A histidine in the loop leading into a β-strand marks this site on the SseB N-terminal domain-containing protein from Pseudonocardiales. The binder was an antibody Fv, numbered here sequentially along each chain. All structures and binding effects below were computed, and none was measured.

Target: MEDRPVIPPMVYLACDSVDGDDFIVHVRATKDDERAVFVYSAYDRLLNCCGPHQRWVVLPTRNLERVAEHVHFDMILIDIEMPEELRRKAA

Starting Fv: VH: QVQLVQSGAEVKKPGSSVKVSCRASGGILSNFLLSWVRQAPGQGLEWMGGINTVSGTAHYAQKFQGRVTITADASTSTAYMELSSLRSEDTAVYYCARVLRIKVAGSPHYLSLLIYWGQGTLVTVSS VL: AIRMTQSPSSVSASVGDRVTITCRASQSDGFLLAWYQQKPGKAPKLLIYSNTTLASGVPSRFSGSGSGTDFTLTISSLQPEDFATYYCQQSEGYPVTFGPGTKVDIK

Modelled complex:
Amino acid sequence: MEDRPVIPPMVYLACDSVDGDDFIVHVRATKDDERAVFVYSAYDRLLNCCGPHQRWVVLPTRNLERVAEHVHFDMILIDIEMPEELRRKAA
Amino acid sequence: QVQLVQSGAEVKKPGSSVKVSCRASGGILSNFLLSWVRQAPGQGLEWMGGINTVSGTAHYAQKFQGRVTITADASTSTAYMELSSLRSEDTAVYYCARVLRIKVAGSPHYLSLLIYWGQGTLVTVSS
Amino acid sequence: AIRMTQSPSSVSASVGDRVTITCRASQSDGFLLAWYQQKPGKAPKLLIYSNTTLASGVPSRFSGSGSGTDFTLTISSLQPEDFATYYCQQSEGYPVTFGPGTKVDIK
């Protein structure tokens, strides 16, 4: 069987805002008081899970742990659907 | 950079208890997931348990259930692991580590990663 | 509970050798696996997560592969700093399970 990566080398990180190189990561508290960030393996996956108005940045997958240096979170959710009520609307 | 700094080495007698501390330094927030792992001389890594430092909810490996207590004090950014009824086979280096969990759509399970480790605390149990 | 085995338990190798370490899980419930490197007297260091993703700062000579119950770690050209013990790891919710380790020694 040919080996396949579970997660591609580049991912989309969902953000509340993006302004040049500055961005604010979207962080959601879970019911167990864990903080989660949302990451997507492809642009079409981000569109399907978050809708067309979701802001994002692209970064190498290996750098996800570096995001934790700037943003406190406990959990990375990969390709998980953003609840409809939390999705961004048109600007 | 956040670091985990553990308390110093201890020498204990059989039947006693030990309490190892793990303090987050370098500006880390008090709310994160932490695990305790030990390693006896010449042996592999053995997970003992973990804690959510915000809720105080702890989980223990079955082997240590009843002998280990893991707690956290958010005001000092410090977690503690206490092991009771010590025996010689409890001689080991005890590590704390920050946990980061990953969940992928279509996978039934989380992967808990131990991304940052403390320096370790040698506990020697001898008479 | 998940049981992990590793093969070989140790390997003697020379600088420049290709080294392959295998990890086998007792259940096919772990789609995601991590690898750690530990040098004597030091804490373990995360090397690979999610089967194939290199942690930050890990050289590209390391690679991970596999799925289901069988996983491998490969060092394409062994370097002096790679002589260490390597552990695989899975988790099921909160419990964490480590493999027994594979020691890579200089020949």

At the start, VH CDR-H3 paired backbone to backbone with target Asp74, Ile76 and Ile78. CDR-H1 met target His72, and VL CDR-L2 lay against a target helix.

## Mutant 1

VH Lys103→Phe + Tyr110→Asn, both in CDR-H3, was predicted to be neutral. Phe103 kept the backbone bonds to target Ile76 and Ile78 and the packing on Leu77. It also reached Met75, which Asn110 no longer held, so one contact may have replaced the other. The parent sequence stayed.

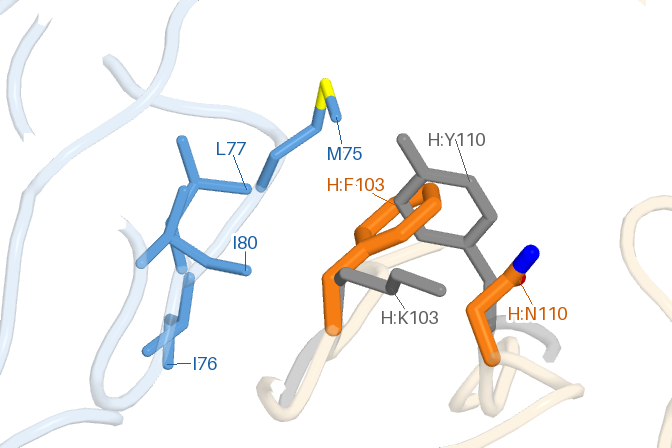
VH Lys103→Phe + Tyr110→Asn near target Met75, Ile76 and Leu77, with old side chains gray, new ones orange and the target blue. Dashes in these pictures mark polar contacts in a single prediction; only those that persist from model to model count as bonds in the text.

## Mutant 2

With VH Asn31→Arg + Arg98→His, predicted affinity increased. The contacts offered little explanation: Arg31 in CDR-H1 only grazed target His72 and Asp74, and His98 in CDR-H3 gave up a hydrogen bond to the Phe73 backbone. VH Val104 newly met target Val6. Neither substitution could be credited alone, and both entered the parent sequence.

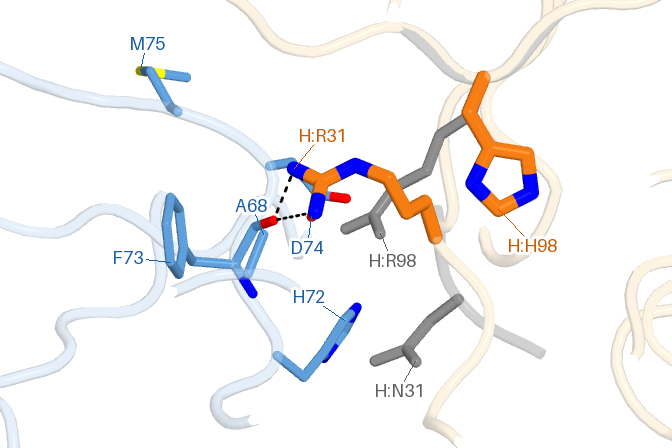
VH Asn31→Arg + Arg98→His near target His72, Phe73 and Asp74, with the old binder laid onto the new pose.

## Mutant 3

VH Leu100→Gln + VL Asn51→Tyr gave a predicted loss. Gln100 in CDR-H3 hydrogen-bonded to the target Phe73 backbone but lost leucine's packing on Ile76. In CDR-L2, Tyr51 traded packing on target Val6 for a hydrogen bond to Glu2. The polar contacts apparently did not repay the lost packing, and the pair was dropped.

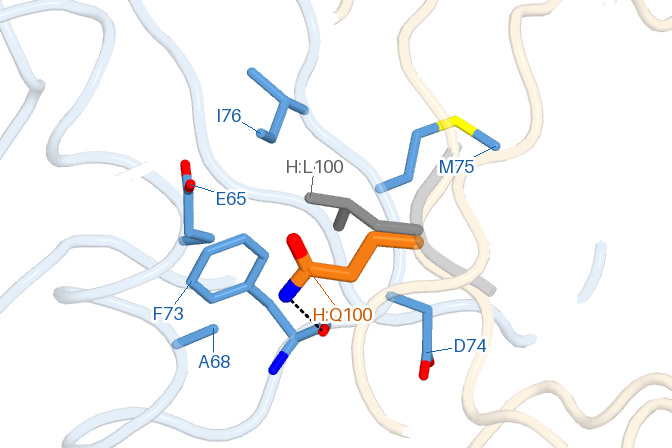
VH Leu100→Gln near target Phe73, Asp74 and Ile76.

## Mutant 4

Computed binding went down sharply with VH Ile102→Pro + Val104→Gly, which was discarded. These CDR-H3 residues had both packed on target Ile78, and the mutant could not be placed reliably. Proline lacks a backbone NH and glycine adds flexibility, so either could have disrupted the strand pairing.

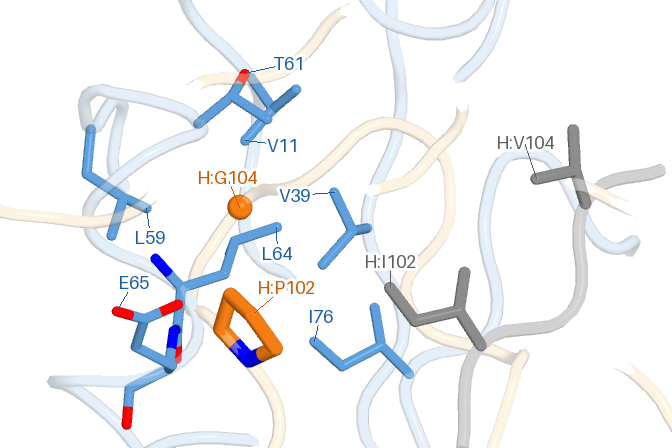
VH Ile102→Pro + Val104→Gly laid onto the earlier pose, near target Leu59, Leu64 and Ile76.

## Mutant 5

VH Val104→Leu + VL Ser56→Ile left predicted affinity about level. Leu104 retained target Ile78 but lost Val6, while Ile56 in CDR-L2 added a backbone bond to Glu65 and packing on Arg66. These shifts may have cancelled, and neither substitution was kept.

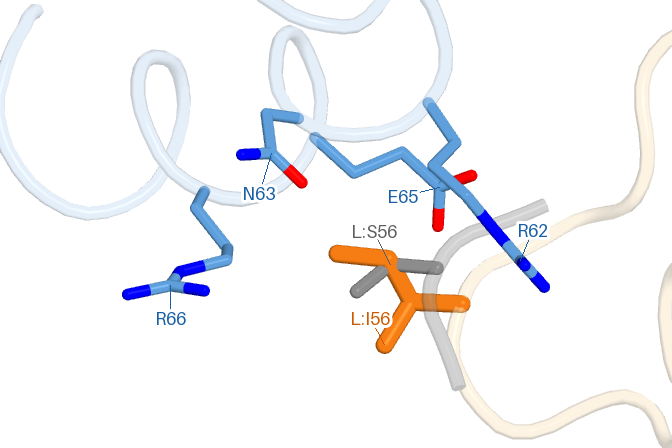
VL Ser56→Ile near target Arg62, Glu65 and Arg66.

## Mutant 6

VH Leu100→Gln alone was predicted to be strongly deleterious. Glutamine still lay against target Phe73 and Ile76 but lost Asp74, and its amide was probably a poor fit for these hydrophobic neighbours. The milder loss in mutant 3 suggested that VL Tyr51 had partly compensated. Leucine stayed.

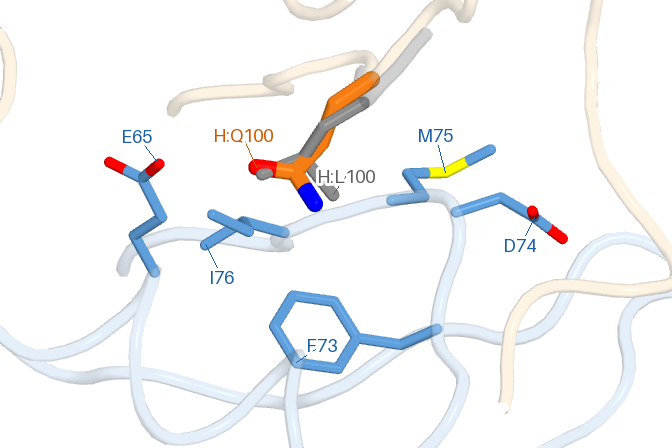
VH Leu100→Gln near target Phe73, Asp74 and Ile76.

## Mutant 7

VH Ser107→Tyr brought a predicted gain. The CDR-H3 serine had made no lasting contact, whereas the tyrosine packed on Val6 in the target's N-terminal loop. Covering that nonpolar side chain plausibly outweighed the loss of packing by VH Leu29 and Ile102. Tyr107 joined the parent sequence.

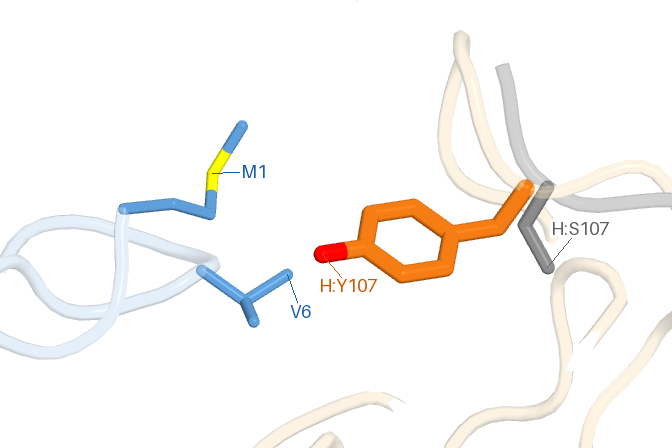
VH Ser107→Tyr near target Met1 and Val6.

## Mutant 8

Predicted affinity decreased with VH Arg31→Tyr. In the current parent sequence, Arg31 packed on target His72 and made a backbone hydrogen bond to it, while tyrosine only brushed it. The rigid ring may have fitted this loop less well than the flexible arginine, which was retained.

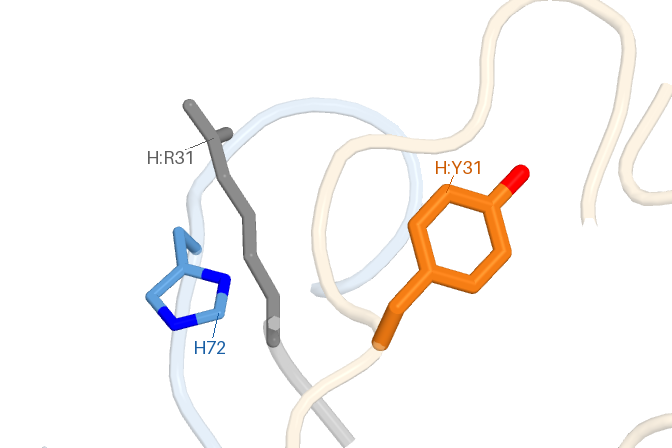
VH Arg31→Tyr beside target His72.

## Mutant 9

VH Leu100→Asp produced a large predicted loss and was rejected. No reliable pose emerged. A carboxylate would sit beside hydrophobic target Phe73 and Ile76 and acidic Asp74, so, as with glutamine, polarity was the likely problem.

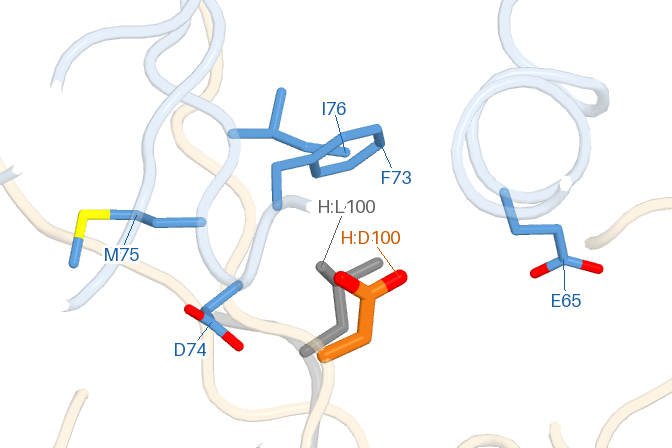
VH Leu100→Asp laid onto the earlier pose, near target Phe73, Asp74 and Ile76.

## Mutant 10

For VH Ile102→Met, computed binding barely moved. Methionine packed on target Ile76 and Ile78, which isoleucine had only skimmed in the parent sequence. The closer contact brought no evident benefit, and isoleucine remained.

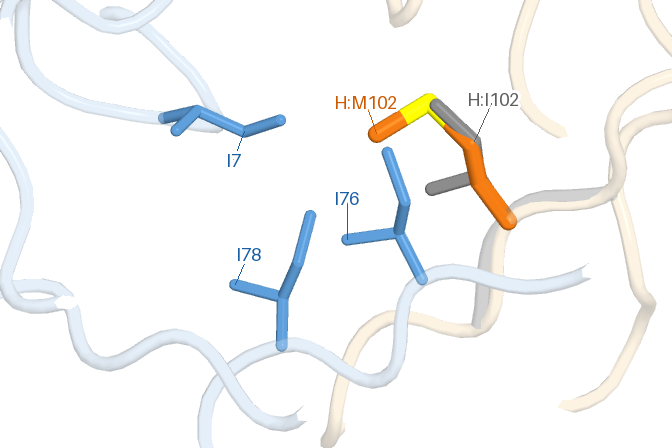
VH Ile102→Met near target Ile7, Ile76 and Ile78.

## Mutant 11

VH Val54→Ala + Ile102→Leu was predicted to be neutral. Position 54 in CDR-H2 stayed at the fringe of target Asp33, and Leu102 packed on Ile76 and Ile78 as methionine had. Position 102 seemed to accept several nonpolar shapes. The parent sequence was unchanged.

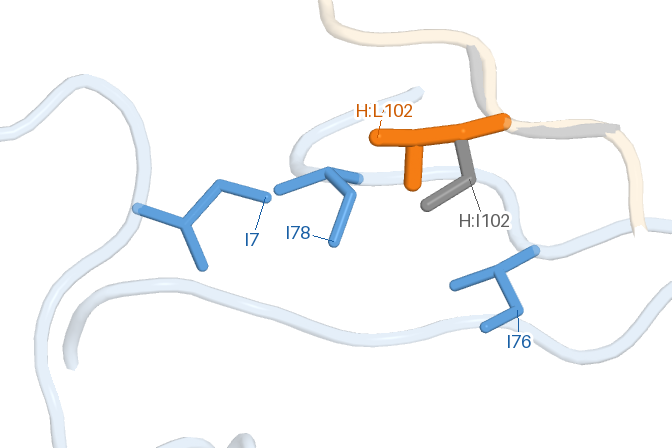
VH Ile102→Leu near target Ile7, Ile76 and Ile78.

## Mutant 12

With VH Arg31→Tyr + Val104→Ile, predicted affinity fell steeply. Tyr31 left target His72 for Arg35. Ile104 added packing on target Pro5 and Ile7, but VH Tyr107, VL Leu32 and VL Asn51 all lost Val6. The loss exceeded that of Tyr31 alone, suggesting that Ile104 had dislodged the target's N-terminal loop in this combination. Both were dropped.

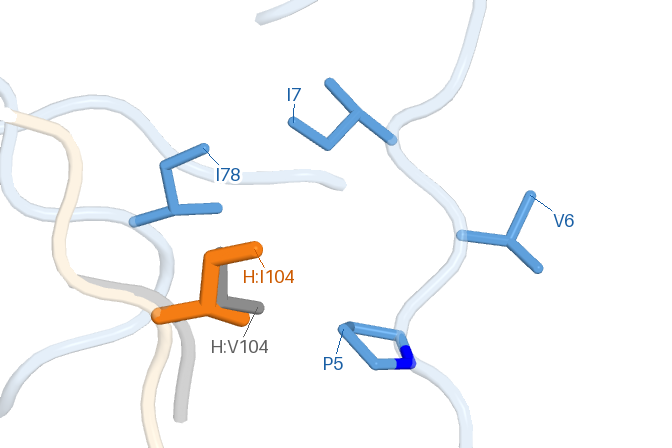
VH Val104→Ile near target Pro5, Val6, Ile7 and Ile78.

## Mutant 13

VH Tyr107→Gly + Ile115→Val, both in CDR-H3, was predicted to be deleterious. Glycine gave up the packing on target Val6, and Val115 made only a glancing contact with Glu65. Given mutant 7, removal of the ring was the likelier cause. The parent sequence stood.

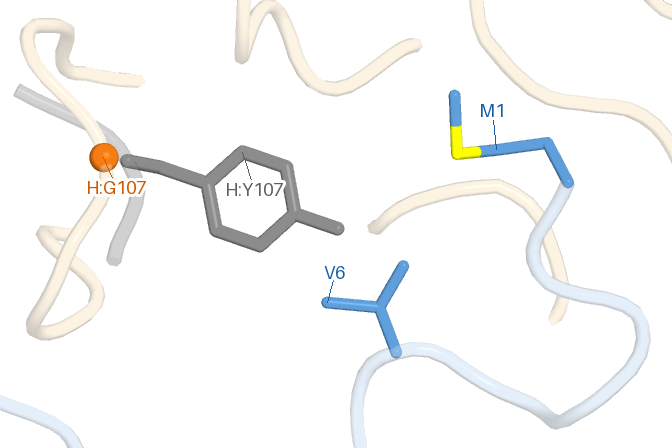
VH Tyr107→Gly near target Met1 and Val6.

## Mutant 14

The framework substitution VL Tyr49→Phe made little difference to computed binding. Removing the hydroxyl ended a hydrogen bond to the target Thr61 backbone, so that bond appeared to contribute little. The substitution was not carried forward.

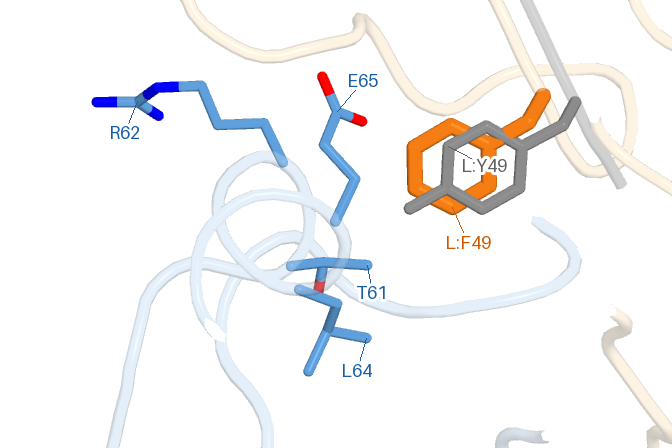
VL Tyr49→Phe near target Thr61, Arg62 and Glu65.

## Mutant 15

Computed binding went up with VH Tyr110→Pro + VL Thr52→Asn. In CDR-L2, Asn52 kept threonine's packing on target Pro5 and its hydrogen bond to the Val6 backbone, and added one to the Arg4 backbone. Pro110 lost target Met75 but may have stiffened CDR-H3. The effects could not be separated, and both substitutions were kept.

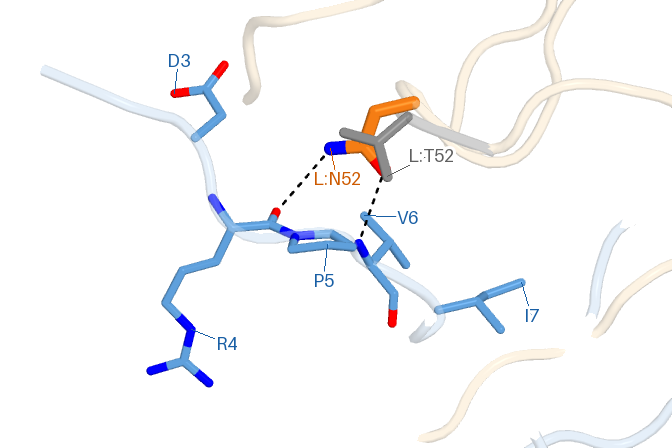
VL Thr52→Asn near target Arg4, Pro5 and Val6.

## What the predictions favor

Mutant 15 was the best design, with a confidently modelled interface and a large predicted gain over the start. It carried VH Asn31→Arg + Arg98→His + Ser107→Tyr + Tyr110→Pro and VL Thr52→Asn.

Final Fv: VH: QVQLVQSGAEVKKPGSSVKVSCRASGGILSRFLLSWVRQAPGQGLEWMGGINTVSGTAHYAQKFQGRVTITADASTSTAYMELSSLRSEDTAVYYCAHVLRIKVAGYPHPLSLLIYWGQGTLVTVSS VL: AIRMTQSPSSVSASVGDRVTITCRASQSDGFLLAWYQQKPGKAPKLLIYSNNTLASGVPSRFSGSGSGTDFTLTISSLQPEDFATYYCQQSEGYPVTFGPGTKVDIK

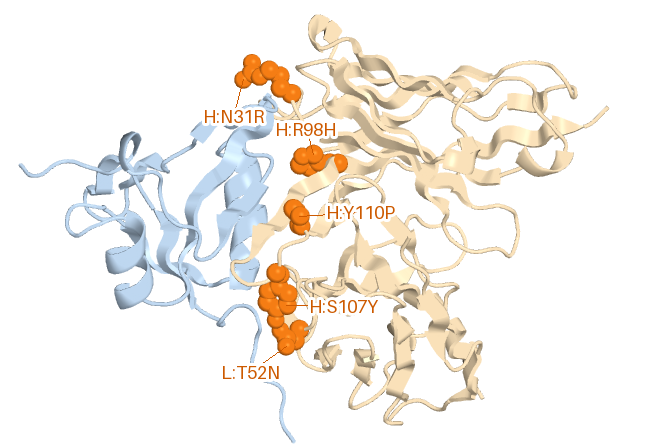
The final complex, with the target pale blue, the binder pale orange and side chains that differ from the start as orange spheres.

The predictions favored a CDR-H3 whose VH Arg101, Lys103 and Ala105 paired with the target backbone from Asp74 to Ile78, with Arg101 also forming a salt bridge to Glu34. VH position 100 needed hydrophobic leucine against target Phe73 and Ile76, while 102 tolerated isoleucine, leucine or methionine, and nothing tried at 104 improved on valine. At the edges, they favored arginine at VH 31 beside target His72, an aromatic ring at VH 107 over Val6 and, less certainly, asparagine at VL 52 along the N-terminal backbone.

They argued against polar or acidic residues at VH 100, tyrosine at VH 31, proline and glycine together in the paired strand, and substitutions that pulled the binder off target Val6.